Mutating an antibody Fv against a DUF6980 domain-containing protein

The target was a DUF6980 domain-containing protein from Acidobacteriaceae.

Target sequence (residues cited without a prefix): MRLDKHCCELMATNLAAGETAILYVPKFREYGIRVLDGGSSFIVIEHCPWCGKMLPSRIRDAWFRQIESLGFEMGDEAIPTEFLSDAWWKARPQP

Starting Fv (heavy chain H: and light chain L:, each numbered sequentially): VH: QVQLQQSGPELVRPGVSVKISCKGSGYTKGFESAHWVKQSHAKSLEWIGVFSFTIEFGNYNQKFKGRATMTVDKSSSTAYMELARLTSEDSAIYYCARQLFDLDPNDDDVYWGQGTSVTVSS VL: DIVLTQSPASLAVSLGQRATISCRASESLLSSGKNYLNWFQQKPGQPPKLLISAASTRESGVPARFIGSGSGTDFSLNIHPVEEDDTAMYFCQQTKSKNRTFGGGTKLEIK

In silico complex, binder last:
């Protein structure tokens, strides 16, 4: 269906295909390279490996401040589902 | 630039309700919540609660639960706080403080309204 | 509710000297390596302004002469050197619990 918009088509295609170590964390708008240690850690990247453009700023700190403002901590099962995806920061579409 | 404008002063009798508005402008879309804070005669500050525009979720200070009602109108970017059954102890300045996450530029900051004076005359 | 006790209630400091404001919490504000303690400045006729978050992190545009420190239950705000523009009320606030609370405030005057 429609690919999420990223800095270029190659980033979008490779994230969708899932065949490289490149990953994207939508709730944090955070890009990384998966560390191949059997765990879930990754190295944050700031530039696209295909087009070279600087990637959008990470919003991880804002995410934590927003859920804490509403009275939640990381891992709380009561965290609203909007915060589990990019929905919390894509609140309003533009025409 | 972000601007928050609160409704004007209220002079009311005990036992009635007041509804204070807090209208925002000058920002792009993103997550937003509004906090309400009471500042009494002794300059002390009390947090009343928080309400999210984005997910329409609120959390109240137990001291004000049942008397304070927070709502939002997304189309006008206006937050409201209604306080019922007023007594002289409710005479105070009421502030809205809006936490706005903005993607362009990427910023997460808190902006304050100018305050709304409520006077409850006996 | 978590009670925050500020001291002193009022402080007069000569221009260029050091002002120290303390905030003591009724229980620890440290959780997962973070201290949930903010400092606010409120100048006469203005709403409060956030100066310091997480006990020691200065907010954007806050001068380096404002230094927050402490952990757990004991926190302080140090202002050095004090300038005339620092005349204000200063409040600590905890955000560890859902029911946020403020300290009683400290009035700083330049003598």
């Amino acid at each position: 269906m429609r690919l999420d918009k990223h800095c270029c088509e190659l980033m979008a295609t490779n994230l969708a295909a899932g065949e490289t170590a490149i990953l994207y964390v939508p709730k944090f708008r955070e890009y990384g390279i998966r560390v191949l240690d059997g765990g879930s850690s990754f190295i944050v990247i700031e530039h696209c490996p295909w087009c070279g453009k600087m990637l959008p700023s990470r919003i991880r700190d804002a995410w934590f401040r927003q859920i804490e403002s509403l009275g939640f901590e990381m891992g709380d099962e009561a965290i609203p589902t909007e915060f589990l995806s990019d929905a919390w920061w894509k609140a309003r579409p533009q025409p | 630039q972000v601007q928050l404008q609160q409704s004007g002063p209220e002079l009311v009798r005990p036992g009635v309700s007041v509804k204070i508005s807090c209208k925002g402008s000058g920002y792009t879309k993103g997550f937003e919540s509004a906090h309400w804070v009471k500042q009494s005669h002794a300059k002390s500050l009390e947090w009343i609660g928080v309400f999210s525009f984005t997910i329409e979720f609120g959390n109240y200070n137990q001291k004000f639960k049942g008397r304070a009602t927070m709502t939002v109108d997304k189309s006008s970017s206006t937050a409201y706080m209604e306080l019922a059954r007023l007594t002289s102890e409710d005479s105070a300045i009421y502030y809205c403080a809006r936490q706005l996450f903005d993607l362009d530029p990427n910023d997460d900051d808190v902006y304050w309204g100018q305050g709304t004076s409520v006077t409850v005359s006996s | 509710d978590i009670v925050l006790t500020q001291s002193p209630a009022s402080l007069a400091v000569s221009l260029g000297q050091r002002a120290t404001i303390s905030c003591r919490a009724s229980e620890s504000l440290l959780s997962s390596g973070k201290n949930y303690l903010n400092w606010f400045q409120q100048k006469p006729g203005q709403p409060p302004k956030l100066l310091i978050s997480a006990a020691s992190t200065r907010e954007s545009g806050v001068p380096a002469r404002f230094i927050g420190s402490g952990s757990g239950t004991d926190f302080s705000l140090n202002i050095h050197p004090v300038e005339e523009d620092d005349t204000a009320m200063y409040f600590c606030q905890q955000t560890k619990s859902k029911n946020r609370t403020f300290g009683g405030g400290t009035k700083l005057e330049i003598k």

Every structure and outcome here was a computed prediction about the interface, and none was measured in a laboratory.

Round 1. The first mutation was S to D at position H:33, in CDR-H1, where the serine only grazed Q66, S69 and L70. Relative to the starting design, the predicted interaction was neither stronger nor weaker. The aspartate hydrogen-bonded to S69, but H:F31 lost its packing on W88. A new hydrogen bond may do little more than repay the cost of stripping water from a charged group. The starting design remained the current lead.

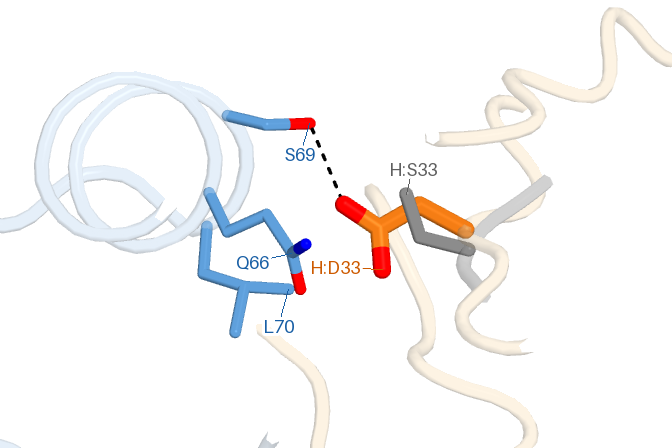
S to D at H:33, with the old side chain in gray, the new one in orange, and target residues Q66, S69 and L70 in blue. Here and below, any dashes link polar atoms that lie close in one sampled model; some don't hold up in repeat predictions, and the text doesn't count them.

Round 2. Three mutations came together: K to D at position H:29, F to V at H:31 and F to I at H:101. The lysine had rested against R92, H:F31 against Q66, L70, F83 and W88, and H:F101, in CDR-H3, against I59, A62 and W88. The predicted consequence was strengthened binding, and all three were carried forward. H:D29 formed a salt bridge with R92, H:V31 packed on Q66, W88 and W89, and H:I101 met Q66. Elsewhere, H:D104 paired with R29. Replacing like charges with opposite ones plausibly helped, as might smaller side chains near the tryptophans, but their contributions could not be separated.

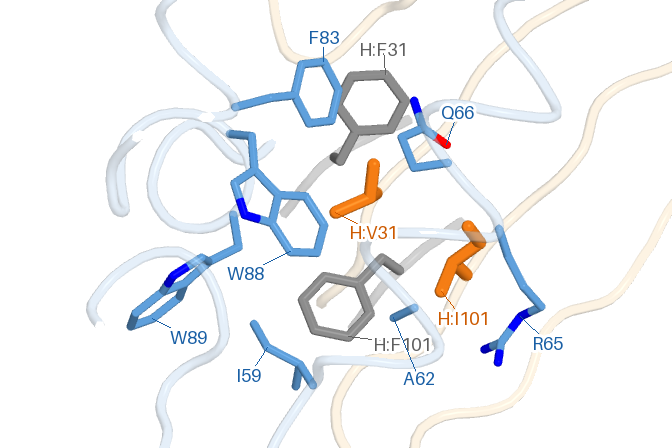
F to V at H:31 and F to I at H:101, shown with I59, A62, R65, Q66, F83, W88 and W89.

Round 3. Next came Y to K at position H:27, whose ring lay along P93, Q94 and P95 at the end of the target chain. The binder bearing the lysine was predicted to stick as well as the current lead. The new side chain found no lasting partner, which suggested that the tyrosine's packing on this tail had been worth little. The tyrosine stayed.

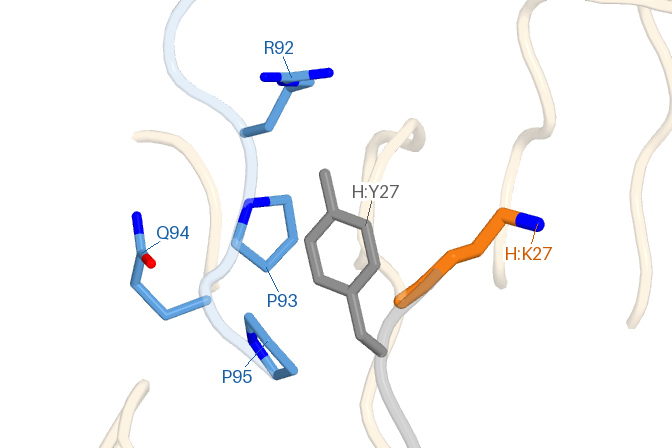
Y to K at H:27, beside R92, P93, Q94 and P95.

Round 4. The mutation was P to G at position H:105, a CDR-H3 residue with no stable hold on the target. Swapping in glycine left the Fv a stronger binder in the prediction, and this became the current lead. The backbones of H:G105 and H:D102 now hydrogen-bonded to R65, and H:I101 reached A62, although H:N106 lost its bond to the R58 backbone. Proline restricts the shape of a loop, so removing it probably let the main chain settle around R65.

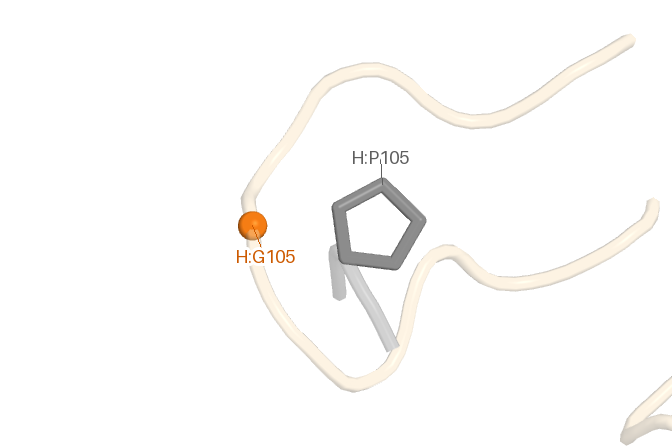
P to G at H:105, with the old binder laid onto the new pose and no target residue near enough to draw.

Round 5. This round combined Y to R at position H:27, F to Y at H:57 and D to A at H:108. H:Y27 had only brushed Q94, H:F57 had packed on F72 and P80, and H:D108 had made a salt bridge with R65. Against the current lead, the computed outcome was negative for binding, and the set was dropped. H:R27 held nothing, H:Y57 kept both packing partners, and H:A108 touched R65 without pairing with its charge. H:D102 also lost its bond to R65, and H:D104 let go of R29 and S57. The missing salt bridge was a likely cause, though it was not tested alone.

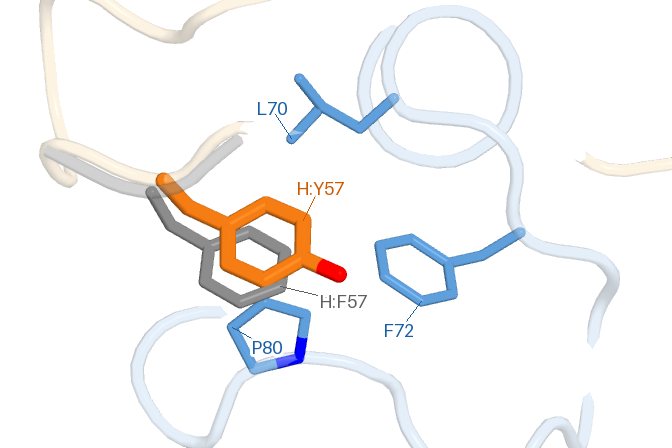
F to Y at H:57, near L70, F72 and P80.

Round 6. Three CDR-H3 mutations followed: D to S at position H:102, G to S at H:105 and N to S at H:106. The first two residues had bonded to R65 through their backbones, while the third only skimmed it. Together, the serines made the modelled interaction neither stronger nor weaker, and they were not kept. Both backbone bonds survived, as main-chain contacts often can when side chains change. Since serine also served at H:105, the earlier gain probably owed more to losing proline than to glycine itself.

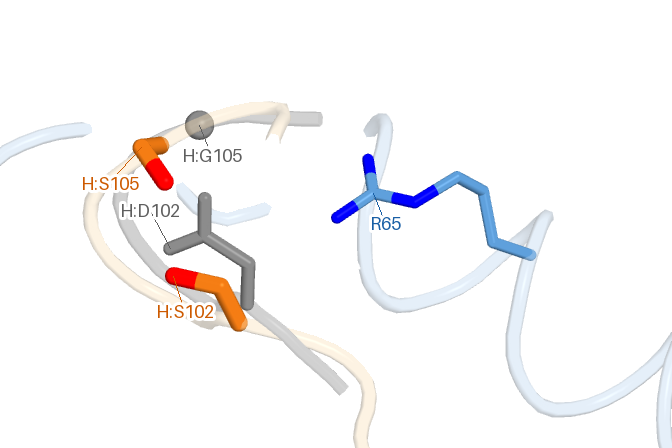
D to S at H:102 and G to S at H:105, with R65.

Round 7. The single mutation D to E at position H:108 lengthened the acid paired with R65 by one carbon. The expected consequence was weakened binding, so the aspartate stayed. Glutamate still formed the salt bridge and packed on R65, but H:D102 and H:D104 lost the same contacts as in round 5. Charge alone was apparently not enough, and the shorter acid may have held the loop and the arginine at a better spacing.

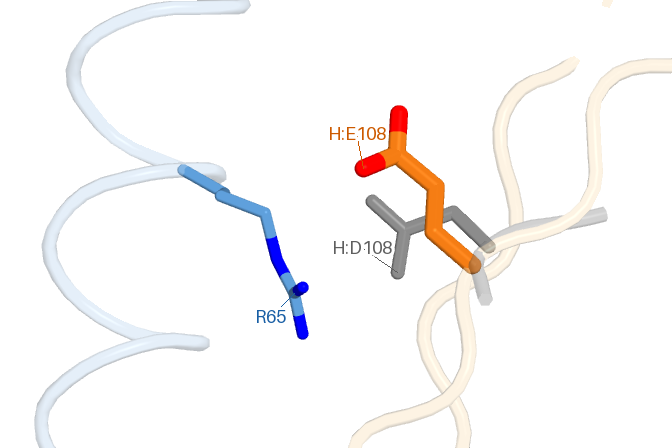
D to E at H:108, with R65.

Round 8. Here D to L at position H:108 joined K to F at L:34 and K to T at L:96. H:D108 had been paired with R65 and L:K34, in CDR-L1, with E68, while L:K96 had scarcely reached E73. This binder was predicted to stick far worse than the current lead and was discarded. The leucine merely packed on R65, and neither new light-chain residue kept a steady contact. Losing two salt bridges to the same target helix probably explained much of the large drop, though no single mutation could be blamed.

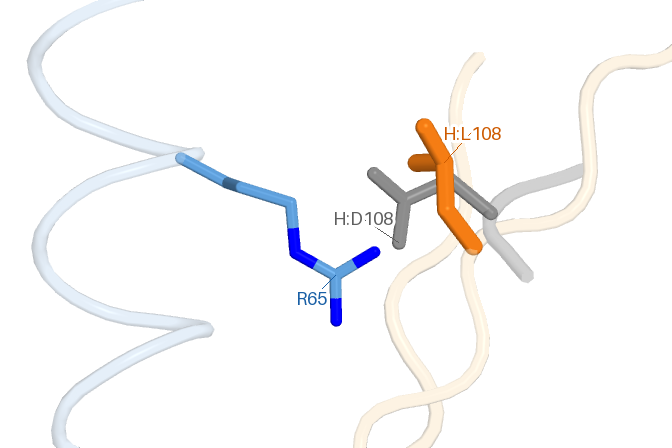
D to L at H:108, with R65.

Round 9. The mutation was K to R at position L:98, in CDR-L3, where lysine made only glancing contact with G71. Swapping in arginine left an equally good binder by prediction, and the lysine was retained. Arginine did reach D76 to form a salt bridge. Such pairs often yield little when water can solvate both partners nearly as well, which may have been the case here.

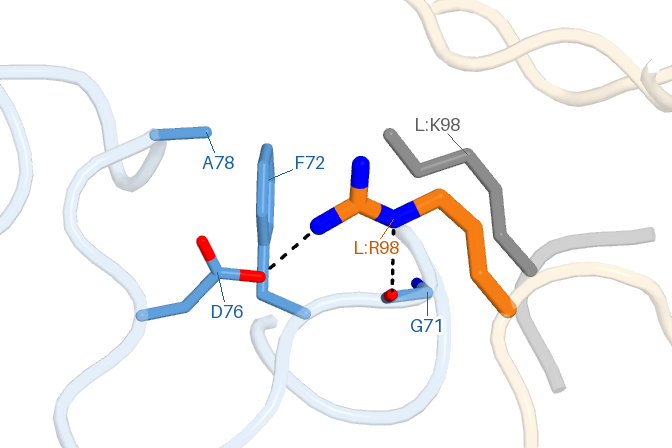
K to R at L:98, near G71, F72, D76 and A78.

Round 10. This round brought G to T at position H:30, S to D at H:33 and Q to L at H:99. The glycine had no settled contact, the serine lightly touched Q66, S69 and L70, and the glutamine hydrogen-bonded to S69. The computed outcome was positive for binding, and all three entered the current lead. H:T30 stayed off the target, H:D33 bonded to Q66 and S69 and packed on L70, and H:L99 lay against R65. H:H35 gained a bond to the S69 backbone. Aspartate at H:33 had made no difference in round 1, so any benefit from it probably depended on its new neighbors. The H:D102 and H:D104 contacts lost in round 7 vanished here too, so their loss did not by itself signal a weaker design.

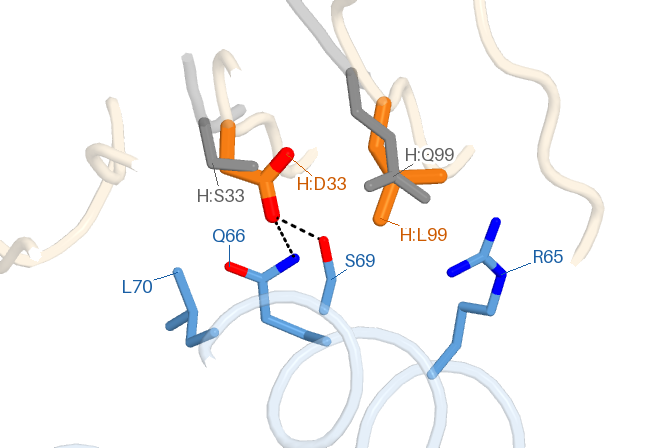
S to D at H:33 and Q to L at H:99, with R65, Q66, S69 and L70.

Round 11. K to R at position L:98 was tried on the new lead, where the lysine had no regular partner. The predicted interaction again became neither stronger nor weaker, and lysine stayed. Arginine bonded to the G71 backbone, packed on F72 and paired with D76. Even these extra contacts with the target loop apparently offered no net advantage over lysine.

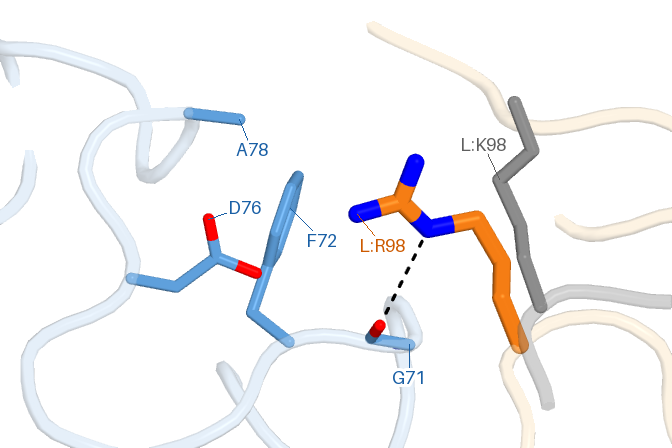
K to R at L:98 in the updated lead, near G71, F72, D76 and A78.

Round 12. The mutations were V to F at position H:31, D to S at H:33 and L to T at H:99. The valine had packed on Q66, W88 and W89, the aspartate had engaged Q66, S69 and L70, and the leucine had leaned on R65. The predicted consequence was greatly weakened binding, and none was kept. H:F31 retained only W89, H:S33 only S69, and H:T99 no steady contact. H:H35 lost both bonds to S69. These residues seemed to grip the target helix as a group, and changing three at once probably loosened the whole arrangement.

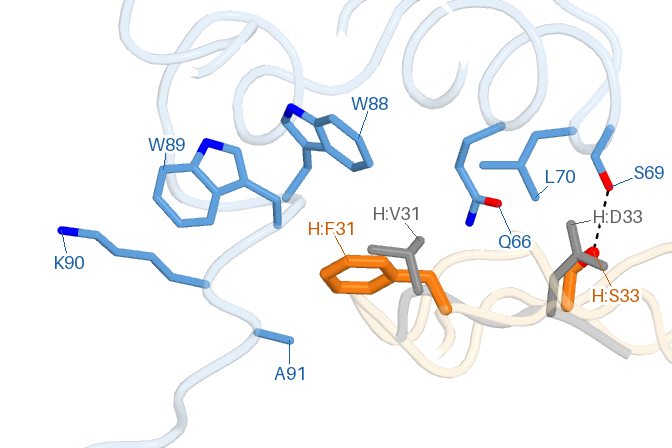
V to F at H:31 and D to S at H:33, with target residues including Q66, S69, L70, W88 and W89.

Round 13. Next was R to Y at position L:100, whose arginine bonded to the backbones of E68 and S69 and packed on S69. The binder bearing tyrosine was expected to stick worse than the current lead, so arginine remained. Tyrosine kept both hydrogen bonds but lost the packing. Backbone carbonyls near the end of a helix attract positive charge, so a neutral hydroxyl may have been a poorer partner for them.

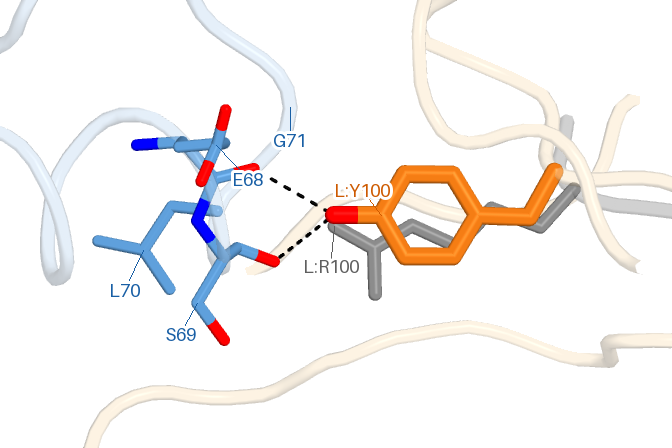
R to Y at L:100, with E68, S69, L70 and G71.

Round 14. This round combined S to D at position H:52 and I to Q at H:55, both in CDR-H2, with N to P at H:106. The serine had packed on L70 and the isoleucine on P80, E82 and F83, while the asparagine had just brushed R58, I59 and A62. Swapping in the three left a far weaker binder in the model, and they were rejected. None held the target, the binder shifted its position, and H:V31 and H:D33 lost Q66. Polar groups probably suited this largely hydrophobic patch poorly, and proline may also have distorted CDR-H3.

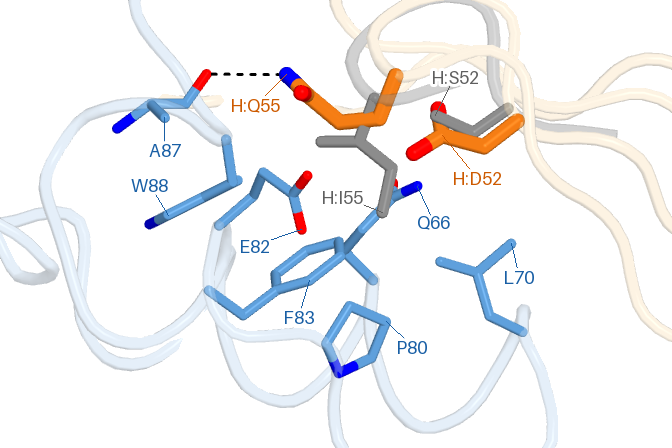
I to Q at H:55 and S to D at H:52, with target residues including L70, P80, E82 and F83.

Round 15. The mutation was S to K at position L:31, a CDR-L1 residue in faint contact with E73. Compared with the current lead, the computed outcome was flat for binding, and the serine stayed. Lysine packed on E73 and formed a salt bridge, but as at L:98, an added charge pair with this target loop seemed to bring little.

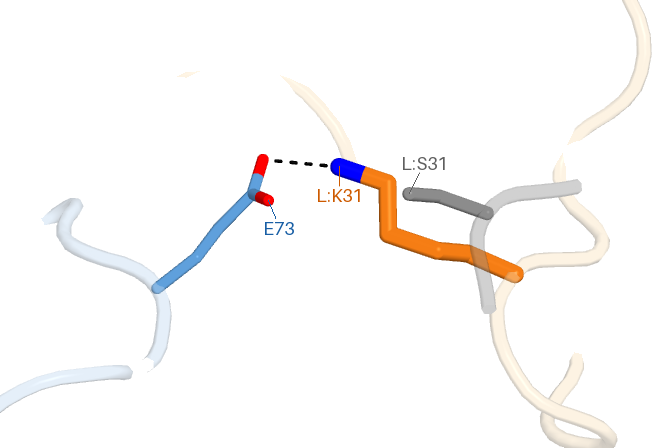
S to K at L:31, with E73.

Round 16. The mutation was F to L at position H:53, a CDR-H2 residue with no sustained target contact. Relative to the current lead, leucine made the predicted interaction stronger, and it was kept. It made no steady contact either, but H:T54 traded W88 for R92, and the framework residue H:K74 bonded to the A91 backbone. The effect was presumably indirect, perhaps a small resettling of the loop, and the contacts did not fully explain it.

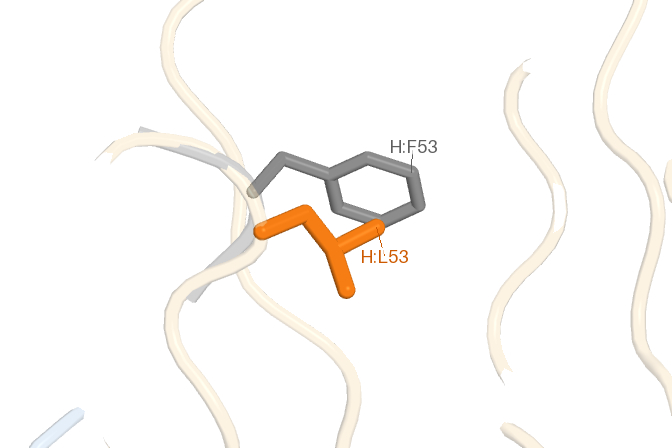
F to L at H:53, with no target residue near enough to draw.

The design from round 16 was the best overall, with a confidently modelled interface and far better predicted binding than the start. It carried H:D29, H:T30, H:V31, H:D33, H:L53, H:L99, H:I101 and H:G105, with the light chain unchanged.

Final Fv sequence: VH: QVQLQQSGPELVRPGVSVKISCKGSGYTDTVEDAHWVKQSHAKSLEWIGVFSLTIEFGNYNQKFKGRATMTVDKSSSTAYMELARLTSEDSAIYYCARLLIDLDGNDDDVYWGQGTSVTVSS VL: DIVLTQSPASLAVSLGQRATISCRASESLLSSGKNYLNWFQQKPGQPPKLLISAASTRESGVPARFIGSGSGTDFSLNIHPVEEDDTAMYFCQQTKSKNRTFGGGTKLEIK

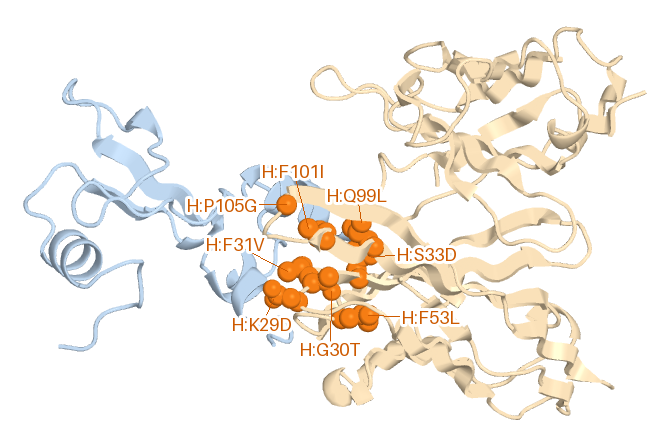
The whole final complex, with the target in pale blue, the binder in pale orange, and side chains that differ from the start as orange spheres.

The predictions favored a close grip on the target helix around R65 to L70. R65 was best served by aspartate at H:108, with leucine at H:99 and isoleucine at H:101 alongside and a proline-free stretch of CDR-H3 able to offer its backbone. Q66 and S69 took hydrogen bonds from H:D33, with H:H35 also holding S69. On the light chain, the favored design kept lysine at L:34 for E68 and arginine at L:100 for the E68 and S69 backbones.

Beside that helix, the predictions favored compact H:V31 against W88 and W89, an acid at H:29 facing R92, and hydrophobic H:I55 and H:F57 on the patch formed by F72, P80 and F83. Leucine was preferred to phenylalanine at H:53. Several of these preferences came from grouped mutations and were less certain individually.

The predictions argued against replacing H:D108, even with glutamate, or putting tyrosine at L:100, and more tentatively against polar swaps at H:52 and H:55 or proline at H:105 and H:106. Extra salt bridges to E73 or D76 brought no predicted gain, and packing on the target's tail appeared dispensable.